The target is the cyanophage baseplate Pam3 plug gp18 domain-containing protein from Dibbivirus.

Target sequence: MIFFELEPGLTDQTIHETLDGVPVTLRFIWNERFQYWTMSIYDRQQAPIIVGIKLVRDYKLIGRYNLSELAGDFVFYRVSGGSEEATADSLGNDFELVYLSKEEADVI

Starting nanobody, numbered sequentially along the chain: QVQLQESGGGLVQPGGSLRLSCAASGSTFIIVLEGWYRQPPGKQREWVATINHRGKLTYADSVKGRFAISRDNAKNTVYLQMNDLKPEDTAVYYCNAEQLLSSSWGQGTQVTVSS

Structure prediction before any mutation:
Amino acid sequence: MIFFELEPGLTDQTIHETLDGVPVTLRFIWNERFQYWTMSIYDRQQAPIIVGIKLVRDYKLIGRYNLSELAGDFVFYRVSGGSEEATADSLGNDFELVYLSKEEADVI
Amino acid sequence: QVQLQESGGGLVQPGGSLRLSCAASGSTFIIVLEGWYRQPPGKQREWVATINHRGKLTYADSVKGRFAISRDNAKNTVYLQMNDLKPEDTAVYYCNAEQLLSSSWGQGTQVTVSS
Repeated sequence: MIFFELEPGLTDQTIHETLDGVPVTLRFIWNERFQYWTMSIYDRQQAPIIVGIKLVRDYKLIGRYNLSELAGDFVFYRVSGGSEEATADSLGNDFELVYLSKEEADVI
Repeated sequence: QVQLQESGGGLVQPGGSLRLSCAASGSTFIIVLEGWYRQPPGKQREWVATINHRGKLTYADSVKGRFAISRDNAKNTVYLQMNDLKPEDTAVYYCNAEQLLSSSWGQGTQVTVSS
């Protein structure tokens, strides 16, 4: 599994990762109007794999889409403090994202 | 699901100290957050302290500077060192562990601070 190192305080940030040997770009954007985070996934050529996934905590985020590019899944979860929901400042601080291989996602 | 067992509760005088232990066992998928909650008599359960898988420690304001959370990964045990105990710290203390999609709780250990 892969724990992402996101920088707290950025409302728009992009990281480059290799997930199960698949190079991807992940972009995280805070929706100020509706008060939630979104994630978009792009391939090596920067073509969209999937755009605008809401980061709902304690939930498998992409499995239902059956993406041919990625067999694993993501979970967004609280990692410190007692707050119920993420804010613009808490991504990479009190709330984190993990990527699970298919095998790991199937056992949770 | 992880199984949790608290120990170390008891009766202590104001100003005294106790150390609570929470041992984790069973088939263990990674534990990403561990912590302590307490339920005072006649009140709702309240958060006390957490330690995450990166080692970050967080405390409720009411216990900062008096309580210290720690973890021994070799023993799969989380500790709560409670110093300078006050009557308002009297509660059942619960251990909690989060494993991404699931939450596990111990059965609780009583802490009583009384002269």

All structures and binding effects described here are computed, and none has been measured.

The first candidate makes the nanobody substitutions V32->I and H53->V, and it is predicted to impair binding. In the starting design, which is the initial baseline, V32 in CDR1 rests against target Y77, while H53 in CDR2 hydrogen-bonds to that tyrosine and touches target F3. The candidate has no reliable placement on the target. Valine cannot make histidine's side-chain hydrogen bond, which may matter, though the extra bulk of isoleucine could also contribute.

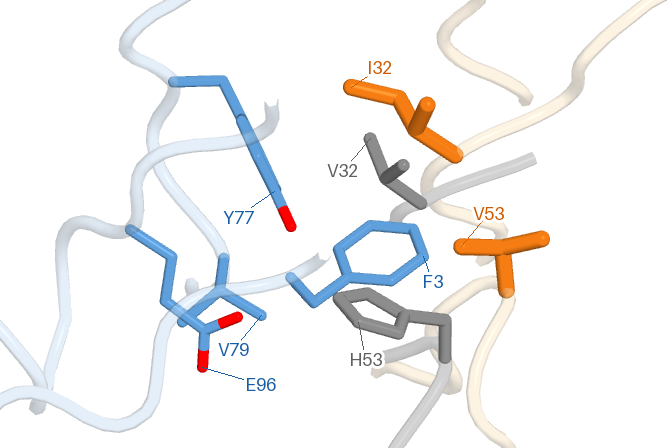
H53->V and V32->I beside target F3, Y77, V79 and E96, with old side chains in gray, new ones in orange and target residues in blue. Here and below, any dashes link polar atoms that lie close in one sampled model; the description keeps to bonds found in a majority of the models.

With L33->I and N52->Y, computed binding goes down. Baseline L33 in CDR1 lies against target R78 and V79, and N52 in CDR2 touches V79 and hydrogen-bonds to its backbone. The new binding geometry is uncertain, but a tyrosine ring would plausibly struggle to fit where a small amide approaches the main chain.

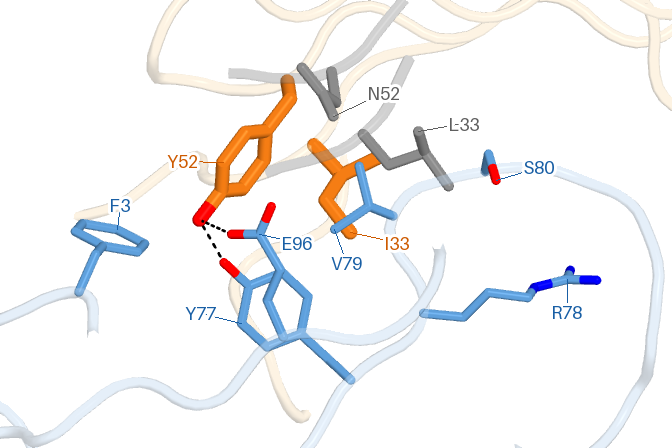
N52->Y and L33->I near target R78, V79 and S80.

Pairing N52->M with K56->Q is predicted to be severely damaging. Methionine gives up the hydrogen bond to the backbone of target V79. Glutamine removes the charge from CDR2's K56, which touches target S80 and hydrogen-bonds to N93. No dependable complex emerges to show which change costs more.

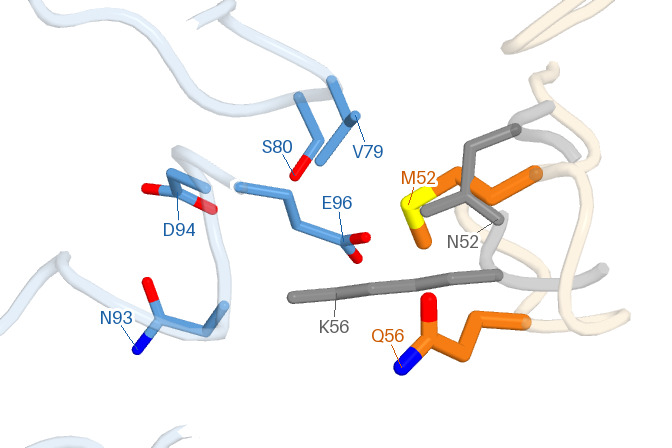
N52->M and K56->Q with target V79, S80, N93 and D94.

Next come V32->Y and T58->N, which together are predicted to impair binding. Y32 keeps the contact with target Y77 and adds V79. In CDR2, T58 only grazes target S80 and G81, and N58 has no consistent contact. Elsewhere, nanobody L100 gains target I108, while nanobody I30 loses target F3. The ring seems to fit at 32, but perhaps at the expense of neighboring packing.

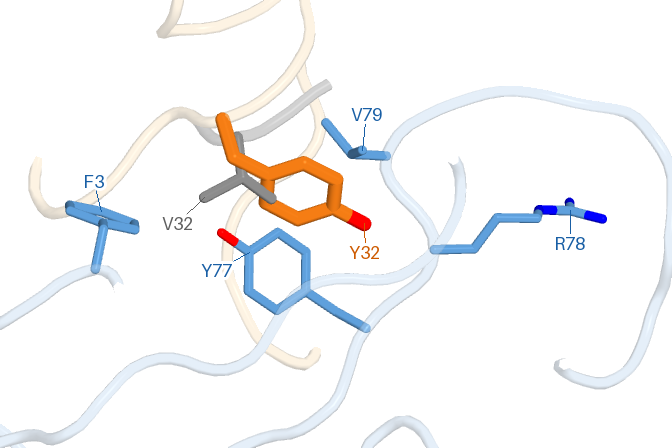
V32->Y among target F3, Y77, R78 and V79.

Computed binding drops sharply with R54->K and L101->W. R54 in CDR2 forms a salt bridge with target E96 and a hydrogen bond to the backbone of F4. L101 in CDR3 nestles among target D58, Y59, K60, V75 and I108. Lysine keeps the charge but lacks arginine's broad hydrogen-bonding group, and tryptophan may overfill the leucine site. Neither idea can be checked, since the candidate's position is unresolved.

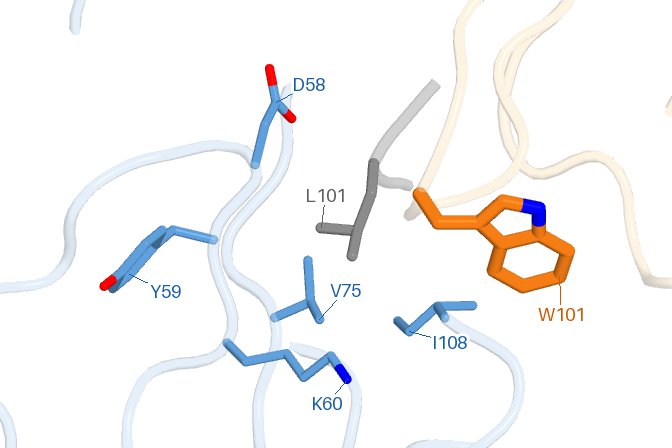
L101->W surrounded by target D58, Y59, K60, V75 and I108.

The combination of T58->D and L101->F is predicted to be highly damaging, and it yields no trustworthy complex. Aspartate puts a charge at the margin near target S80 and G81, while phenylalanine puts a rigid ring in the site by target Y59 and V75. With a second aromatic faring badly at 101, a shape mismatch looks plausible, although the aspartate may share the blame.

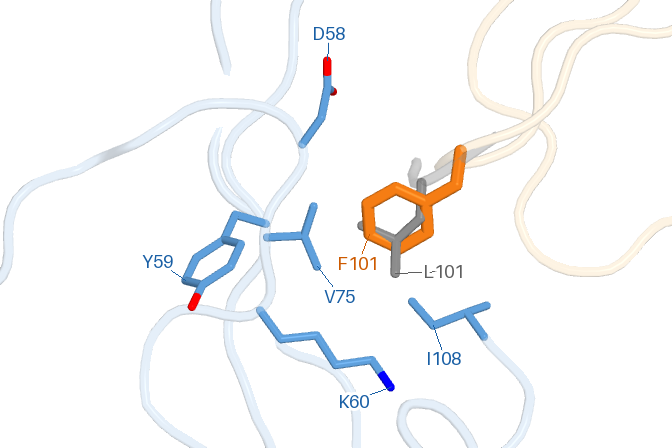
L101->F at the site formed by target D58, Y59, K60, V75 and I108.

I30->L with T58->W is predicted to be tolerated, with binding about unchanged. Leucine in CDR1 covers target M1 and F3 just as isoleucine does, as expected for a hydrophobic residue of the same size. Tryptophan makes fuller contact with target S80 and G81 than threonine, suggesting there is spare room at 58. With no net gain, the baseline stays.

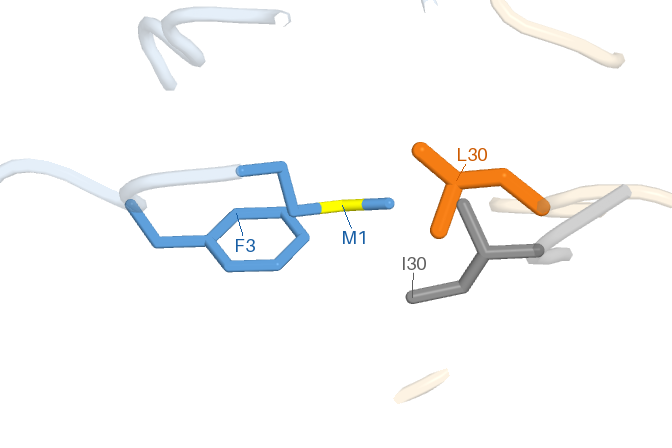
I30->L next to target M1 and F3.

For T50->L plus N52->F, computed binding goes down. T50 in CDR2 sits at the fringe of target S80 and G81, close to where N52 bonds to the V79 backbone. Both replacements are larger and nonpolar, so they may crowd this loop while offering its backbone no partner. The modelled arrangement is too uncertain to confirm that.

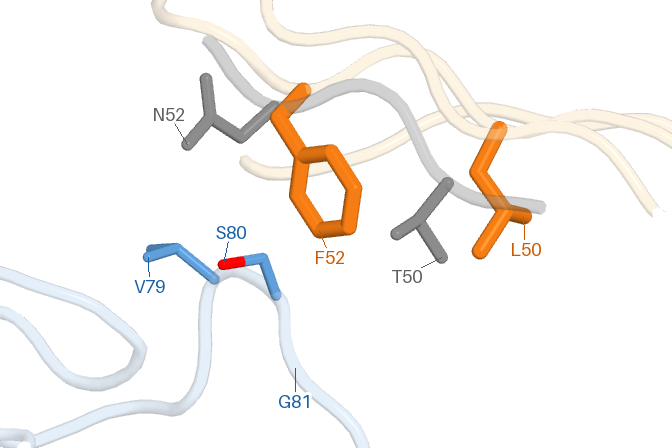
N52->F and T50->L facing target V79, S80 and G81.

A candidate carrying V32->K and N52->L is predicted to impair binding greatly. Lysine brings a positive charge to a hydrophobic contact with target Y77, not far from target R78. Leucine is close to asparagine in shape but cannot bond to the V79 backbone through its side chain. Either could explain why no clear binding mode is found.

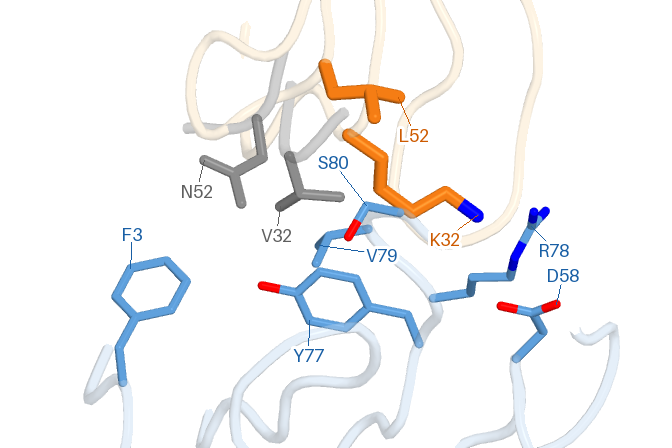
V32->K and N52->L near target Y77, R78 and V79.

V32->P together with L100->I is predicted to be damaging. The nanobody's L100, in CDR3, sits on a hydrophobic patch of target V75, Y77, V98 and the target's own L100. Isoleucine branches closer to the backbone and may fit there differently, while proline could distort CDR1 beside target Y77. Both are guesses, as the new contacts cannot be established.

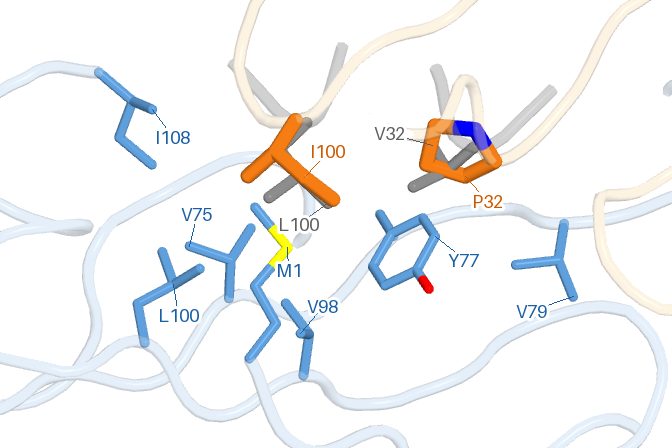
L100->I and V32->P with target V75, Y77, V98 and L100.

With T58->L and L100->Y, computed binding falls steeply, and the nanobody has no well-defined position. Position 58 is peripheral and has already accommodated tryptophan, so suspicion leans toward 100. Tyrosine may bury an unpaired hydroxyl in the greasy patch around target V75 and V98, though the substitution is not tested alone.

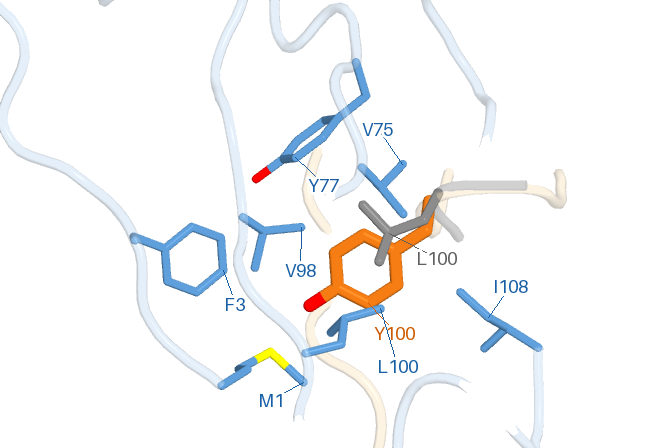
L100->Y near target M1, F3, V75, Y77 and V98.

T58->V combined with S102->R is predicted to be advantageous. V58 only brushes target S80, and position 102 in CDR3 has no persistent contact as either serine or arginine. The differences appear elsewhere: nanobody E98 gains a salt bridge with target R78, L33 reaches target S80, and F29 loses target M1. A small shift in seating may be responsible, since the substituted residues' own contacts do not explain the gain. Both substitutions enter the baseline.

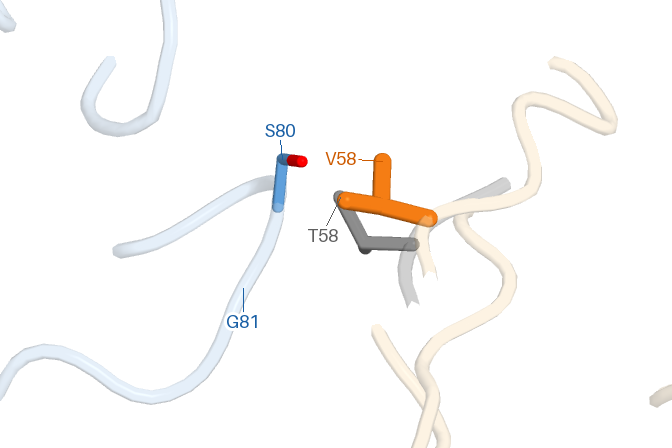
T58->V beside target S80 and G81.

On this new baseline, V32->W and T50->Y are predicted to be very damaging. T50 now touches target G81 and hydrogen-bonds to its backbone, a close approach that tyrosine is unlikely to reproduce. Tryptophan also adds considerable bulk where valine meets target Y77. Crowding is a reasonable inference, but there is no credible complex to inspect.

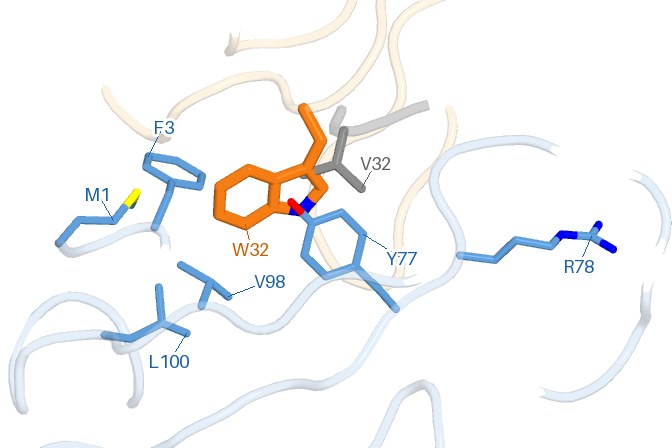
V32->W near target M1, F3, Y77 and R78.

N52->G with L100->F is predicted to improve binding. Glycine loses the hydrogen bond to target V79 and hardly reaches that residue. F100 holds on to target V75, Y77 and V98 and trades the target's L100 for M1 and F3. Nanobody K56 also gains a salt bridge with target D94 and V58 meets target G81, while I30 loses target M1.

A ring with no hydroxyl plausibly suits this hydrophobic patch, though the pair is only judged together. The bond from 52 is evidently dispensable here, so the earlier replacements may have suffered from bulk or shape as well. Both substitutions are carried forward.

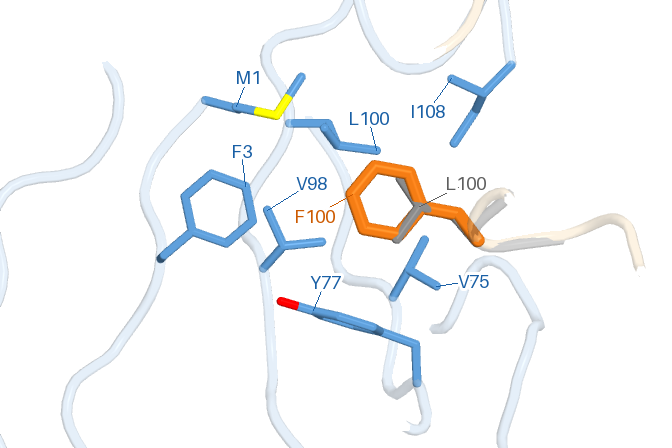
L100->F with target M1, F3, V75, Y77, V98 and L100.

Computed binding goes up with F29->L and G52->N. In CDR1, F29 touches target V107 and I108, whereas leucine keeps only I108. The restored asparagine again touches target V79 and bonds to its backbone. Nearby, H53 gains a hydrogen bond to target E96, and R54 settles against E96 and forms a salt bridge with target E5.

Nanobody E98 also loses an unfavorable approach to the like-charged target D58, although V58 loses target G81 and F100 loses target V75. A better anchored CDR2 could account for the gain, but leucine's share is unknown. This candidate becomes the baseline.

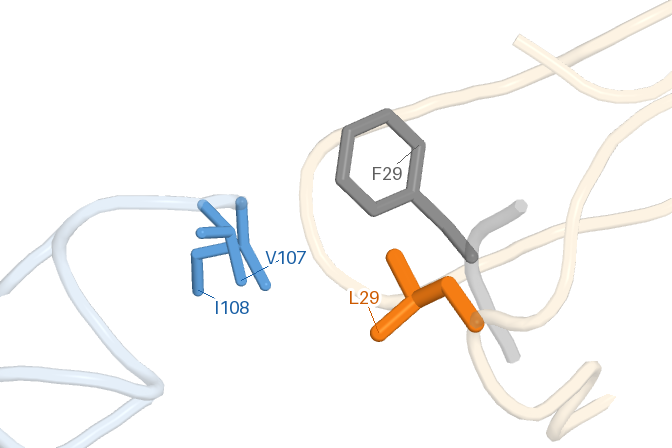
F29->L next to target V107 and I108.

The candidate with L33->T and E98->Q is predicted to impair binding. L33 spans target R78, V79 and S80, but the shorter threonine reaches only V79. In CDR3, glutamine gives up the salt bridge with target R78, instead bonding to target D58 and touching Y77. Nanobody T50 switches its backbone partner from target G81 to V79, and L29 loses target I108. New framework contacts, Y37 with target R78 and W47 with target S80 in place of G82, apparently do not make up for the lost charge pair and leucine packing.

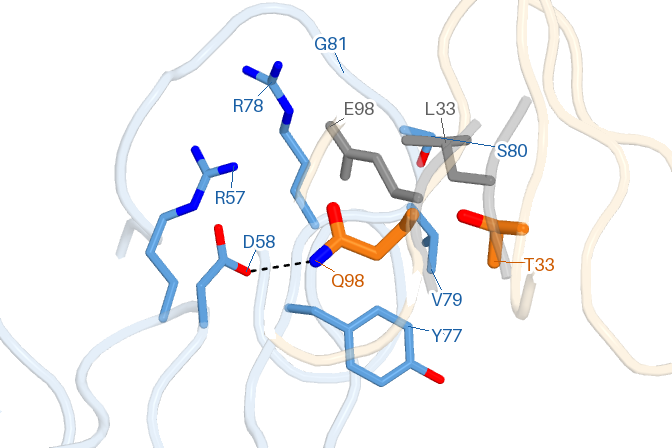
L33->T and E98->Q with target D58, Y77, R78, V79 and S80.

With L29->A and F100->L, computed binding goes down. Alanine no longer reaches target I108. Leucine at 100 keeps target Y77 and V98 and regains V75, but loses M1, F3 and I108. Nanobody H53 and R54 lose some of their hold on target E96, L101 loses target D58, and E98 again sits near that negative charge. Shrinking both side chains seems to leave the hydrophobic surface less well covered.

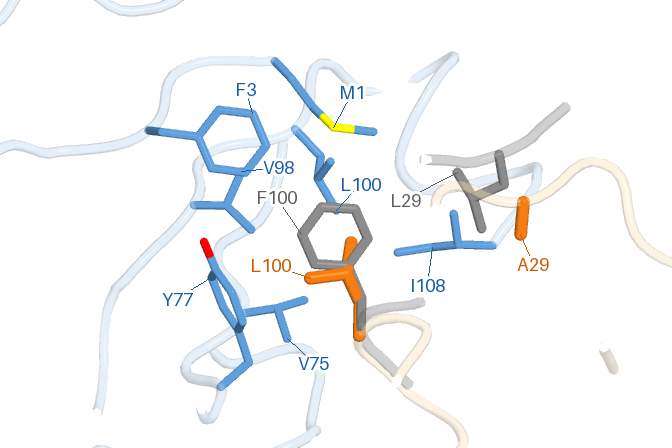
F100->L and L29->A near target M1, F3, Y77, V98 and I108.

L33->K paired with L101->Y is predicted to be strongly damaging. Lysine replaces the leucine lying against target R78, V79 and S80, and so risks repulsion from the arginine. Tyrosine places another aromatic in the site by target Y59 and V75. The candidate cannot be positioned reliably, so these explanations remain inferences, and the baseline is kept.

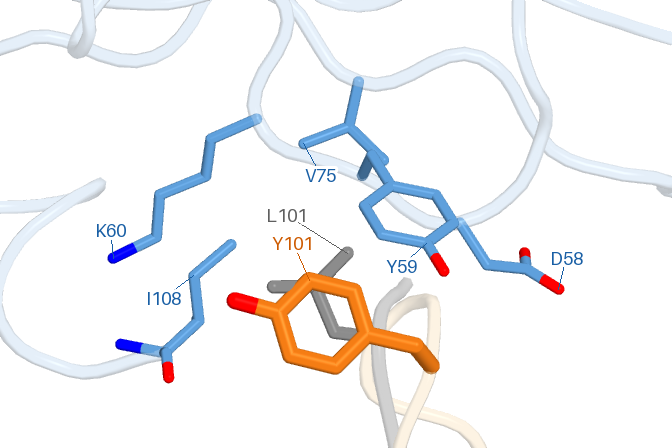
L101->Y among target D58, Y59, K60, V75 and I108.

The best design overall carries F29->L, T58->V, L100->F and S102->R, with asparagine back at 52. It is predicted to bind far better than the starting nanobody, and its modelled interface is moderately confident.

Final sequence: QVQLQESGGGLVQPGGSLRLSCAASGSTLIIVLEGWYRQPPGKQREWVATINHRGKLVYADSVKGRFAISRDNAKNTVYLQMNDLKPEDTAVYYCNAEQFLRSSWGQGTQVTVSS

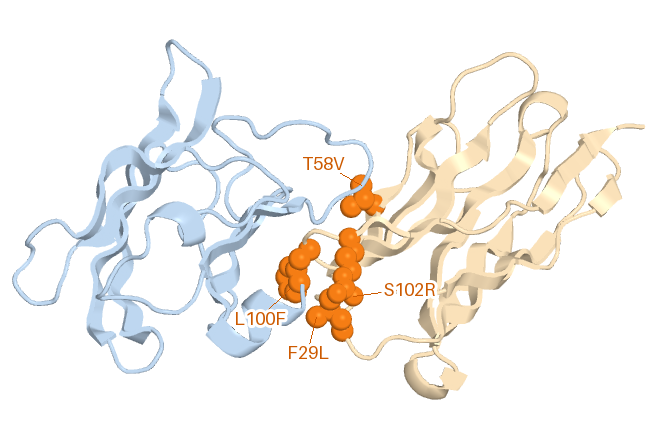
The final complex, with the target in pale blue, the nanobody in pale orange and side chains that differ from the start as orange spheres.

The predictions favor hydrophobic coverage from CDR3: phenylalanine at 100 over target M1, F3, Y77, V98 and I108, and leucine at 101 among target D58, Y59, K60, V75 and I108. CDR1 extends this with aliphatic side chains, L29 on target I108, isoleucine or leucine at 30 on F3, V32 on Y77, and L33 along R78 to S80.

Around that core, they favor compact polar residues facing the target's backbone, T50 at G81 and N52 at V79, although glycine can serve at 52. Complementary charges and hydrogen bonds complete the interface. Nanobody R54 pairs with target E5 and E96, H53 bonds to target E96, K56 bonds to target N93, and E98 and Y37 engage target R78. Nanobody W47 covers target G81 and G82, and R102 reaches the backbone of target V107 in the final model. Position 58 is peripheral and appears flexible about size.

The predictions disfavor aromatics at 101, tyrosine at 100, larger side chains at 32, 50 and 52, lysine at 32 or 33, and removing the charge at 98. Every candidate changes a pair of residues, so these preferences are patterns across combinations, with no substitution's effect established alone.